The nanobody covers a patch of a Fido domain-containing protein from Actinomycetota where helices meet a loop near the start of the chain. The patch mixes nonpolar leucine, valine and isoleucine side chains with several aspartates and glutamates and an arginine.

Target sequence: MTDPVEFLDLDDLIALAARLLGDPPPVRDVGLLAAAVARPQTTVGEHDAYPTTWQKAAALLQSVVNNHALIDGNKRLGWLATAVFLEINGRSVANASNEDVYRLVMTVASGPTDLAVIADALEAFAAGDGA

Starting nanobody: EVQLVESGGGVVQPGRSLRLSCAASGFLVSENAMHWVRQAPGKGLEWIGYIINLGFTRYNPSLKSLVTISRDDSTNTLYLQMNSLRAEDTAIYYCAKAKPNGGLFLHLRAIEYWGKGTLVTVSS

The two are predicted to dock like this:
Amino acid sequence: MTDPVEFLDLDDLIALAARLLGDPPPVRDVGLLAAAVARPQTTVGEHDAYPTTWQKAAALLQSVVNNHALIDGNKRLGWLATAVFLEINGRSVANASNEDVYRLVMTVASGPTDLAVIADALEAFAAGDGA
Amino acid sequence: EVQLVESGGGVVQPGRSLRLSCAASGFLVSENAMHWVRQAPGKGLEWIGYIINLGFTRYNPSLKSLVTISRDDSTNTLYLQMNSLRAEDTAIYYCAKAKPNGGLFLHLRAIEYWGKGTLVTVSS
Repeated sequence: MTDPVEFLDLDDLIALAARLLGDPPPVRDVGLLAAAVARPQTTVGEHDAYPTTWQKAAALLQSVVNNHALIDGNKRLGWLATAVFLEINGRSVANASNEDVYRLVMTVASGPTDLAVIADALEAFAAGDGA
Repeated sequence: EVQLVESGGGVVQPGRSLRLSCAASGFLVSENAMHWVRQAPGKGLEWIGYIINLGFTRYNPSLKSLVTISRDDSTNTLYLQMNSLRAEDTAIYYCAKAKPNGGLFLHLRAIEYWGKGTLVTVSS
């Protein structure tokens, strides 16, 4: 049994997008945004499709970046939402370098990316120097 | 040394607004999750809400329409804005620093340092 996880919802993503990109945010398709934010909670049968918090965060990042729910800013919202999700679940990635984050997000945006690769990168960001 | 000093309390009339401040030292509010908590006379602690280093906030659902948490990184100060105050909002208000890497949904269990508190009395 995993620890309880606090999830973001659609209103959270809209609020984050508004702070990041302007109010109202440049949402092209709210249904795609709703789908992206719901993906971490996906189950197969009685089991989470993304059992760890890292895998849930990876699913969130991938879906926000690649569902293209916004006219502009999908990569930036994807990272911000992922960082917020991790932080509220006790797994801060605030120490990750801007360069490392940029490379990860660009890799995610550029094509099919193994979820495990994304999850491992996020976990490595949290395990950084911490100094 | 970590210190949290709340101010801005006092006696206010019902229906008015009040802004509380929390001056932090020994750490940066911009790098930590911060909470506001209150305790009405003779009652237990009631979690109000938190703000994290990314500016994201969450609030106690019973209070979320009445309160706003913000901060000023340049002065290392946390704020609580309270609107439409009622007698039941009379309480000691505390700011608090969360444990690093703790789940914030645990609220009071996630707190490692508490301020001294500031008293707000809502009275005619």

All structures and binding outcomes here are computed estimates, and none has been tested in the lab. Residues are numbered sequentially along each chain, without an antibody numbering scheme.

The starting nanobody reaches the target through its binding loops CDR2 (including Tyr50 to Arg58) and CDR3 (including Leu104 and Phe105). Each candidate adds mutations to the best nanobody so far, the incumbent, and is compared with it.

## Candidate 1: Phe105Arg

Phe105 in CDR3 rests against the target's Pro4 and Glu6. With arginine in its place, predicted binding is about the same, and the starting design remains the incumbent. Arg105 keeps the contact with Pro4 but forms no salt bridge to Glu6, which instead gains a hydrogen bond from the nanobody's Tyr50. The aromatic ring appears dispensable.

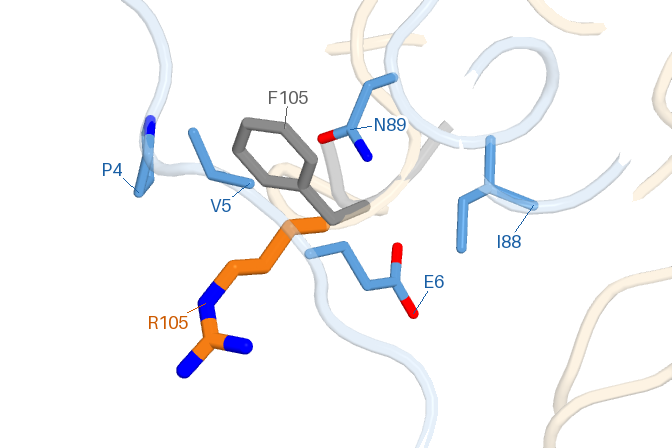
Phe105Arg near target Pro4 and Glu6, with the old side chain in gray, the new one in orange and target residues in blue. Dashes in these pictures mark polar contacts in a single prediction; only those that persist from model to model count as bonds in the text.

## Candidate 2: Gly102Ala

Gly102 in CDR3 only grazes the target's Gly90. Giving it a methyl group yields a candidate that outperforms the start in silico and becomes the incumbent. Ala102 touches Gly90 just as lightly, while the nanobody's Tyr50 gains a hydrogen bond to target Glu6. That bond also appeared in candidate 1 without benefit, so the contacts explain little. Alanine may help by making the loop less flexible.

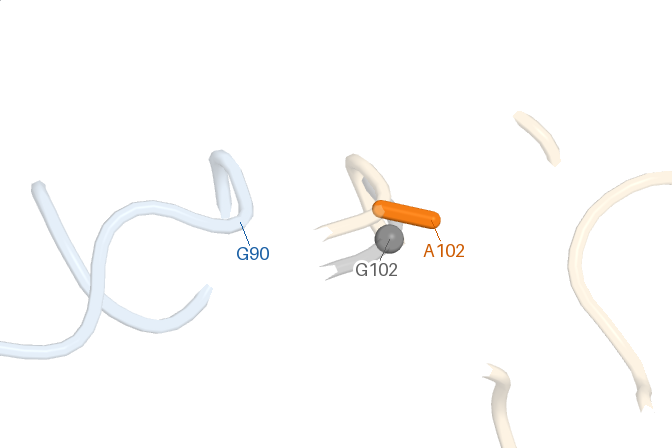
Gly102Ala beside target Gly90.

## Candidate 3: Ile52Tyr, Asn53Arg, Leu54Lys

These CDR2 residues lie along a target helix: Ile52 against Val84, Glu87 and Ile88, Asn53 against Glu87, and Leu54 against Ala83 and Val84, with its backbone hydrogen-bonded to target Arg19.

The triple mutant is predicted to bind far worse and is set aside. It has no reliable modeled position on the target. A bulky ring and long charged side chains may fit this largely nonpolar stretch poorly, though no single mutation can be blamed.

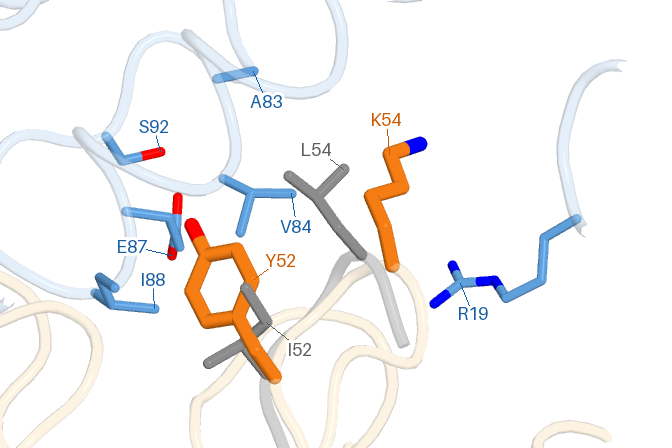
Ile52Tyr and Leu54Lys overlaid on the earlier design's pose, near target Ala83, Val84, Glu87 and Ile88.

## Candidate 4: Phe56Arg

Arginine replaces CDR2's Phe56, whose ring nestles among the target's Leu8, Asp12, Leu16, Val84 and Ile88. This candidate underperforms the incumbent by a wide margin in silico, and where it would sit is uncertain. The likely problem is that a charged group must give up water to enter this mostly hydrophobic pocket, a cost that nearby Asp12 seems unable to repay.

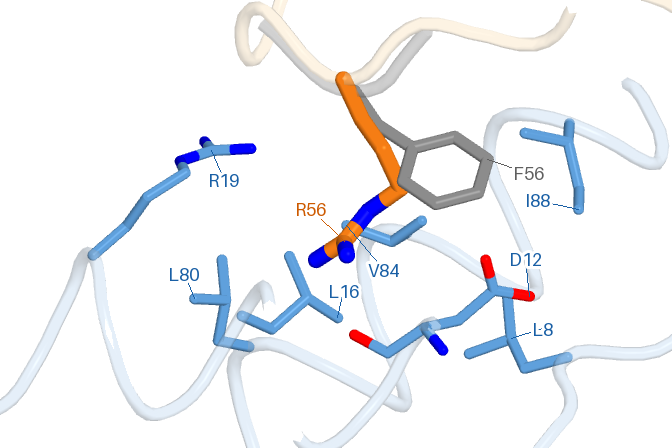
Phe56Arg overlaid on the earlier design's pose, among target Leu8, Asp12, Leu16, Val84 and Ile88.

## Candidate 5: Gly55Phe, Arg58Asn, Leu104His

In CDR2, Gly55 brushes the target's Arg19, while Arg58 forms salt bridges with target Glu6 and Asp12 and a hydrogen bond to the Phe7 backbone. In CDR3, Leu104 lies against target Ile88, and their backbones share a hydrogen bond.

Predicted binding falls sharply with the three mutations, so the incumbent stays. No trustworthy arrangement of the complex emerges. Losing the positive charge at 58 is a plausible cause, but added bulk at 55 or polarity at 104 could also contribute.

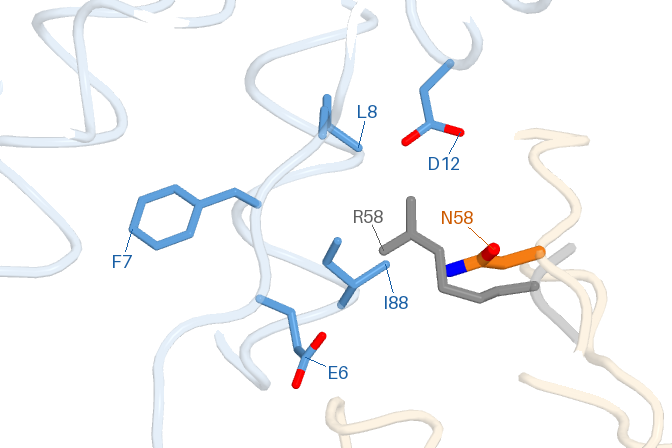
Arg58Asn with target Glu6, Phe7 and Asp12.

## Candidate 6: Arg58Lys, Phe105Gly

Lysine replaces the arginine that links the target's Glu6, Phe7 and Asp12, and glycine removes the ring resting on target Pro4 and Glu6. The pair is predicted to bind better, and both mutations join Ala102 in the incumbent.

Lys58 keeps the hydrogen bond to the Phe7 backbone and pairs with target Asp9 and Asp12. Gly105 makes little contact, but neighboring Leu106 now settles on target Asp3 and Pro4. The nanobody's Asn53 gains a hydrogen bond to Glu87, while its Ile52 leaves Val84. The benefit could come from either mutation or from this wider adjustment.

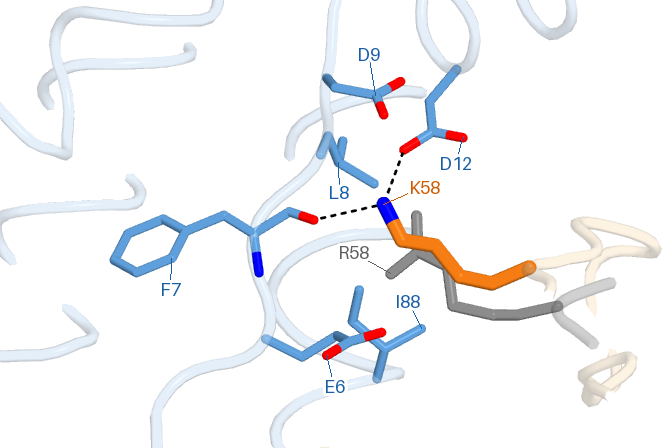
Arg58Lys with target Glu6, Phe7, Asp9 and Asp12.

## Candidate 7: Asn53Tyr, Gly55Ile, Leu106Tyr

Three residues grow larger: Asn53, which hydrogen-bonds to the target's Glu87; Gly55, at the fringe of target Arg19; and Leu106, which covers target Asp3 and Pro4. The result underperforms in silico and is dropped.

Tyr53 touches target Glu87 and Ala94 but lacks the hydrogen bond, while Ile55 and Tyr106 reach the same partners as their predecessors. The extra bulk seems to add little, and the lost polar contact may account for the decline.

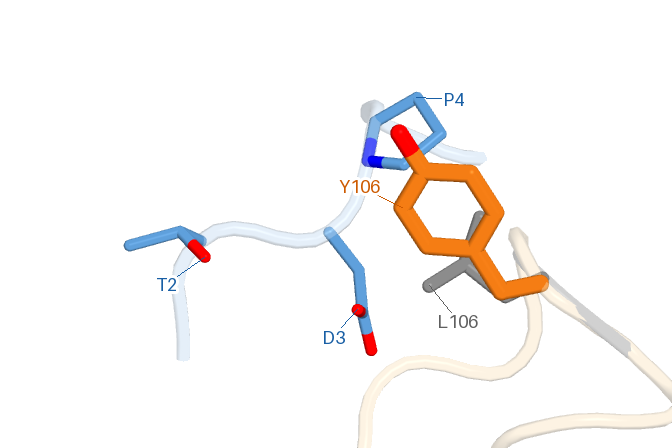
Leu106Tyr beside target Thr2, Asp3 and Pro4.

## Candidate 8: Tyr50Phe, Gly105Asp

Tyr50 hydrogen-bonds to the target's Glu6 and leans on its Ile88, while Gly105 skims target Pro4, Glu6 and Ile88. Removing the tyrosine's hydroxyl and adding an acid at 105 makes predicted binding far worse, and neither change is kept.

Phe50 retains only the Ile88 contact, and Asp105 puts a negative charge next to Glu6. The nanobody's Lys58 also loses its bond to Phe7, and its Leu106 leaves Asp3 and Pro4. Charge repulsion and the missing hydroxyl probably loosen the hold on this target loop together.

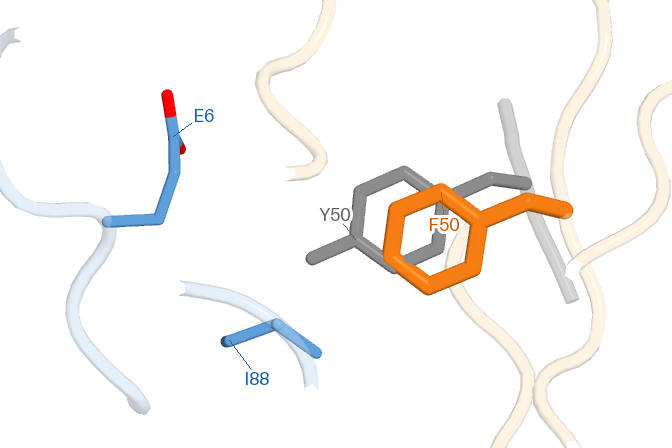
Tyr50Phe with target Glu6 and Ile88.

## Candidate 9: Gly103Asn, Leu106Ser, His107Arg

All three sites are in CDR3. Gly103 lightly touches the target's Asp3 and Ile88 through Gly90, Leu106 sits on target Asp3 and Pro4, and His107 just reaches target Glu6. This combination outperforms the incumbent in silico and takes its place.

Asn103 fits against target Asp3 and Asn89 and hydrogen-bonds to the Pro4 backbone. Ser106 hydrogen-bonds to Asp3, and Arg107 forms a salt bridge with Glu6. Hydrogen bond donors and a positive charge plausibly suit this acidic loop, although this comparison cannot divide the credit.

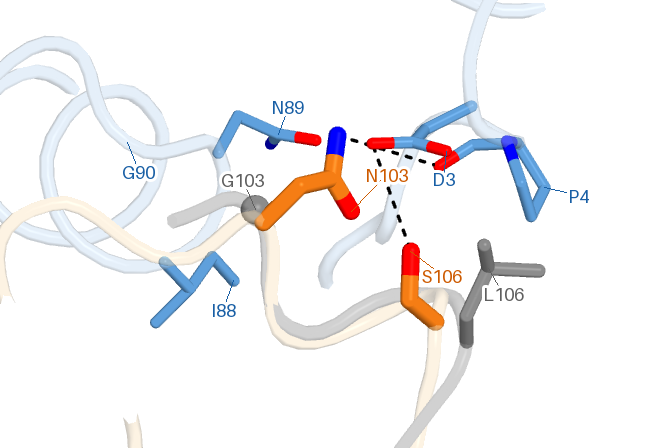
Gly103Asn and Leu106Ser near target Asp3, Pro4 and Asn89.

## Candidate 10: Tyr50Phe, Leu54Lys, Arg109Ser

Tyr50 contacts the target's Ile88 and hydrogen-bonds to its Glu6, Leu54 covers target Ala83, Val84 and Glu87, and CDR3's Arg109 grazes target Asp3 and Pro4. With all three replaced, the nanobody is predicted to bind worse, so the incumbent holds.

Phe50 loses Glu6, although the nanobody's Lys58 picks up a salt bridge there. Lys54 makes only a backbone hydrogen bond to target Arg19, and Ser109 has no lasting contact. The losses at 50 and 54 are the likeliest causes, but neither is isolated.

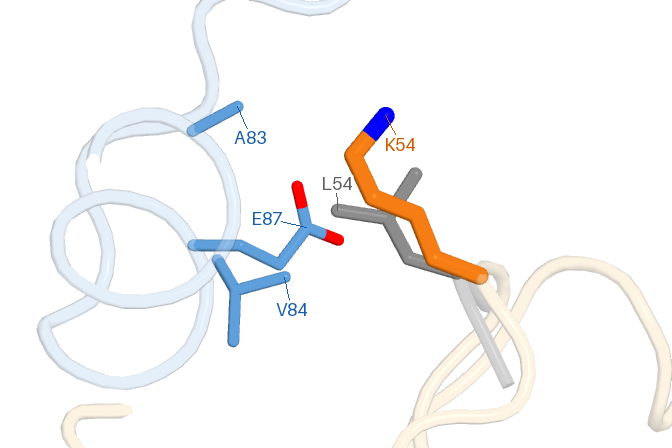
Leu54Lys beside target Ala83, Val84 and Glu87.

## Candidate 11: Phe56Leu, Ala102Ser

Phe56 occupies the pocket formed by the target's Leu8, Asp12, Leu16, Val84 and Ile88, and Ala102 now shares a backbone hydrogen bond with target Gly90. In silico, the double mutant underperforms and is not carried forward.

Leu56 reaches only Asp12 and Leu16, and Ser102 lacks the backbone bond. Other CDR2 contacts with target Glu87 and Ile88 also disappear. Leucine may be too small to span the pocket, though serine could share the blame.

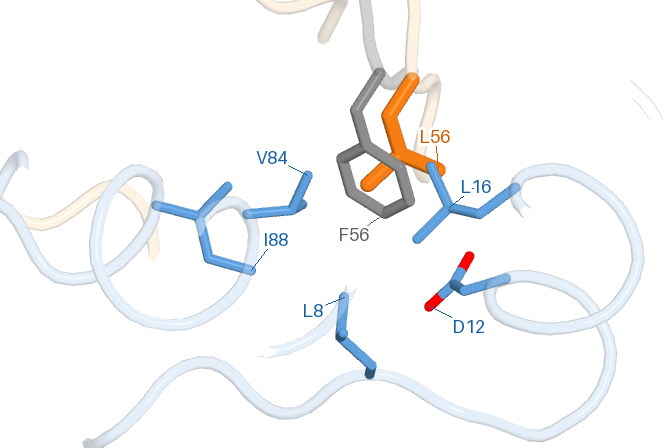
Phe56Leu among target Leu8, Asp12, Leu16, Val84 and Ile88.

## Candidate 12: Gly105Phe

Gly105, in faint contact with the target's Pro4, Glu6 and Ile88, returns to phenylalanine. The prediction is essentially unchanged, and glycine stays. The ring lies on target Pro4, Val5 and Glu6, but the nanobody's Asn103 and Ser106 lose their contacts with Asp3. These gains and losses may simply cancel.

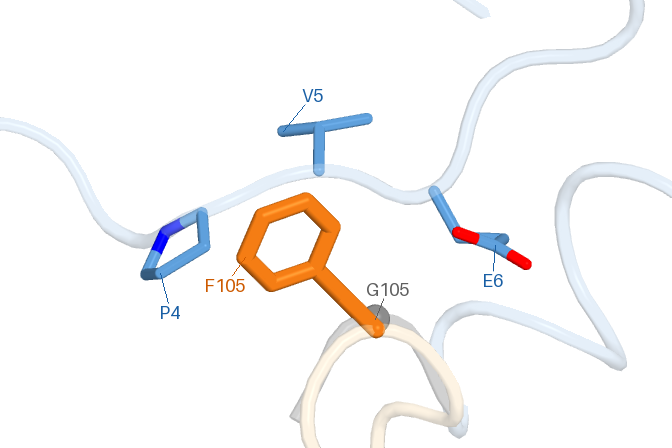
Gly105Phe beside target Pro4, Val5 and Glu6.

## Candidate 13: Lys58Val

Lys58 runs along the target's Glu6, hydrogen-bonds to its Phe7 backbone and forms a salt bridge with its Asp12. A valine here is predicted to bind far worse, leaving the incumbent in place.

Val58 scarcely reaches Glu6 and makes neither polar interaction, and the nanobody's Phe56 slips off Ile88. This single mutation suggests that the site needs the length and positive charge that lysine and arginine share.

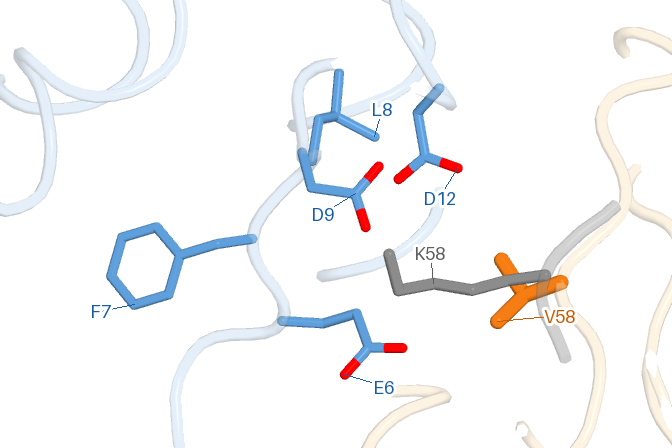
Lys58Val with target Glu6, Phe7, Asp9 and Asp12.

## Candidate 14: Arg107Tyr

Tyrosine replaces the CDR3 arginine that forms a salt bridge with the target's Glu6. The candidate underperforms in silico, so Arg107 is retained. Tyr107 only brushes Glu6, and the nanobody's Lys58 no longer lies against that glutamate either. The charge pair therefore seems useful, and it probably supplies part of candidate 9's gain.

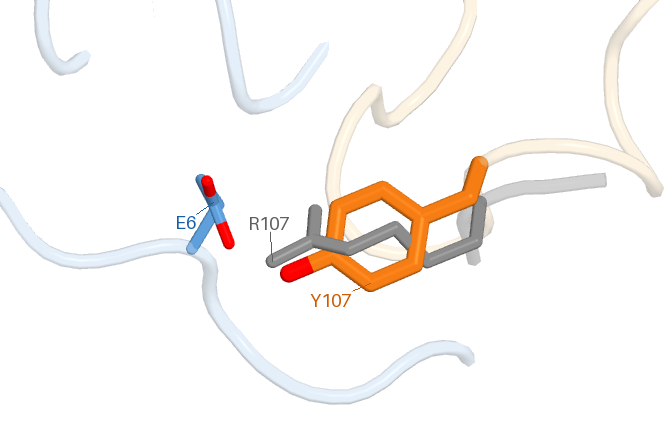
Arg107Tyr beside target Glu6.

## Candidate 15: Asn101Asp

Asn101 sits in CDR3 at the rim of the interface, just touching the target's Gly90. Making it acidic leaves predicted binding about level, and the incumbent is unchanged. Asp101 stays equally peripheral, while the nanobody's Arg109 gains a salt bridge with target Asp3 to no clear benefit. The negative charge is probably tolerated because it touches none of the target's acids.

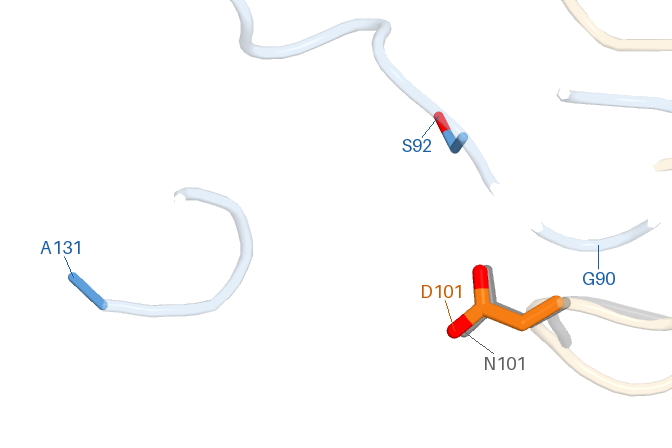
Asn101Asp near target Gly90, Ser92 and Ala131.

## Candidate 16: Phe56Leu

This time leucine is the only change, replacing the ring that spans the target's Leu8, Asp12, Leu16, Val84 and Ile88. Predicted binding is worse, and Phe56 stays.

Leu56 again touches only Asp12 and Leu16. The nanobody's Tyr50 comes away from Ile88, and its Ile52 and Asn53 lose their packing against Glu87. Candidate 11's decline can thus occur without Ala102Ser. Hydrophobic character alone seems insufficient here, with the ring's size and shape also supporting neighboring contacts.

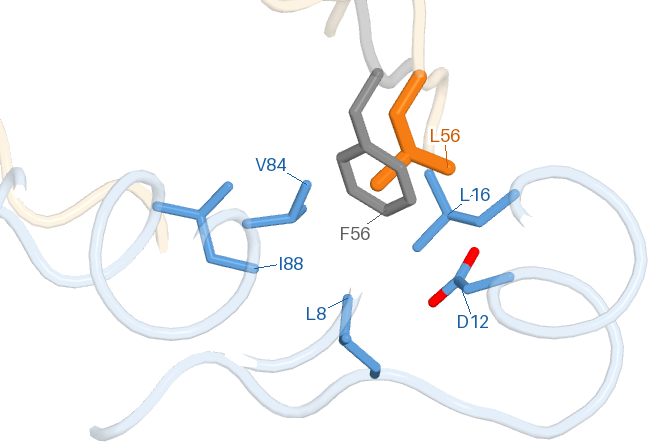
Phe56Leu with target Leu8, Asp12, Leu16, Val84 and Ile88.

## Candidate 17: Asn53Leu, Phe56Asp, Gly105Ser

Asn53 hydrogen-bonds to the target's Glu87, Phe56 fills the hydrophobic pocket, and Gly105 hovers near target Pro4, Glu6 and Ile88. The triple mutant underperforms badly in silico and is discarded.

Several new contacts look attractive. Leu53 hydrogen-bonds to Glu87 through backbone, Ser105 bonds to the Pro4 backbone, and Asp56 pairs with target Arg19. Yet within the pocket Asp56 touches only Leu16 and Val84, and the nanobody's framework residue Lys64 loses its salt bridge with target Asp11. The added polar bonds probably cannot make up for the missing ring.

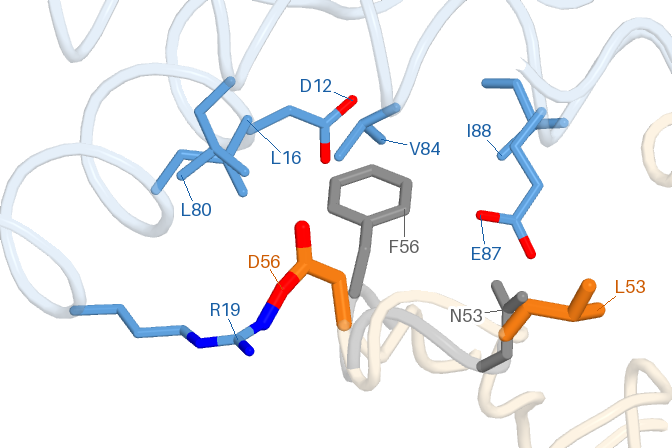
Phe56Asp and Asn53Leu near target Leu16, Arg19, Val84 and Glu87.

## Candidate 18: Thr57His, Asn103His

Thr57 in CDR2 makes glancing contact with the target's Asp12, while Asn103 lies against target Asp3 and Asn89 and bonds to the Pro4 backbone. With histidine at both sites, the nanobody is predicted to bind worse, and the incumbent stands.

His57 grazes target Arg19. His103 keeps the asparagine's contacts, reaches target Val5 and adds a hydrogen bond to Asn89. These local changes do not explain the decline, though the nanobody's Asn53 losing hold of Glu87 may contribute.

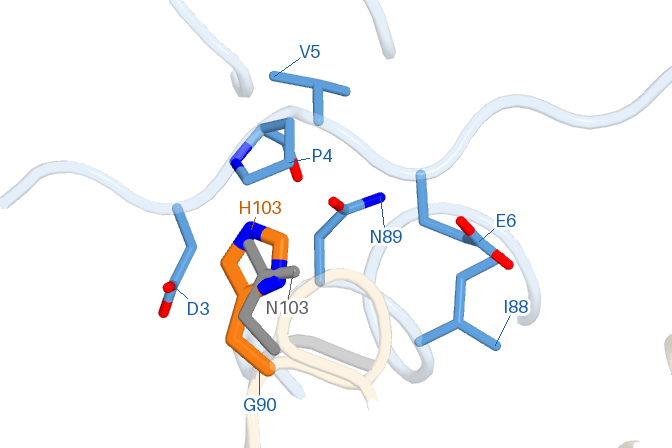
Asn103His among target Asp3, Pro4, Val5 and Asn89.

## The best design and what the predictions favor

Candidate 9 ranks highest and is predicted to bind far better than the start, with a confidently modeled interface. It carries Arg58Lys, Gly102Ala, Gly103Asn, Phe105Gly, Leu106Ser and His107Arg.

Final nanobody: EVQLVESGGGVVQPGRSLRLSCAASGFLVSENAMHWVRQAPGKGLEWIGYIINLGFTKYNPSLKSLVTISRDDSTNTLYLQMNSLRAEDTAIYYCAKAKPNANLGSRLRAIEYWGKGTLVTVSS

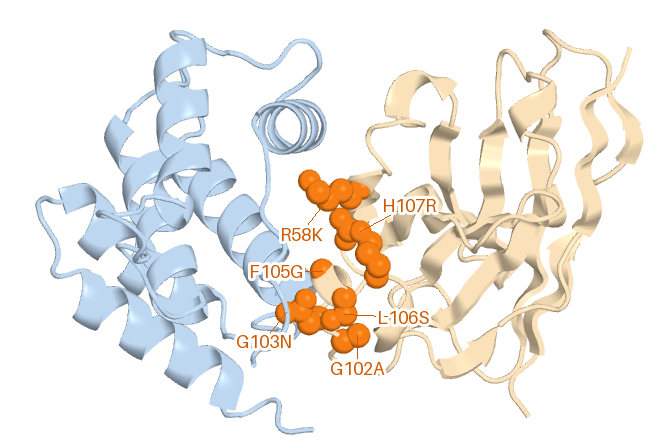
The final complex, with the target in pale blue, the nanobody in pale orange and side chains that differ from the start as orange spheres.

The clearest predicted preferences lie in CDR2. Position 56 favors a large aromatic side chain that spans the target's Leu8, Leu16, Val84 and Ile88, and position 58 favors a long, positive one that reaches target Asp12 and the Phe7 backbone. Evidence from combined mutations also supports keeping nonpolar Ile52 and Leu54 against the target helix, with Tyr50 and Asn53 hydrogen-bonded to target Glu6 and Glu87.

In CDR3, the predictions favor alanine over glycine at 102 and an arginine at 107 facing target Glu6. Small polar residues at 103 and 106 appear to suit target Asp3 and Pro4, while the backbones of Ala102 and Leu104 pair with target Gly90 and Ile88. Positions 101 and 105 allow more choice.

The models argue against shrinking or charging the side chain at 56, removing the positive charge at 58 or 107 and, less certainly, placing an acid beside the target's Glu6. They favor a binder that keeps the hydrophobic pocket filled and meets the surrounding acids with positive charges and hydrogen bond donors.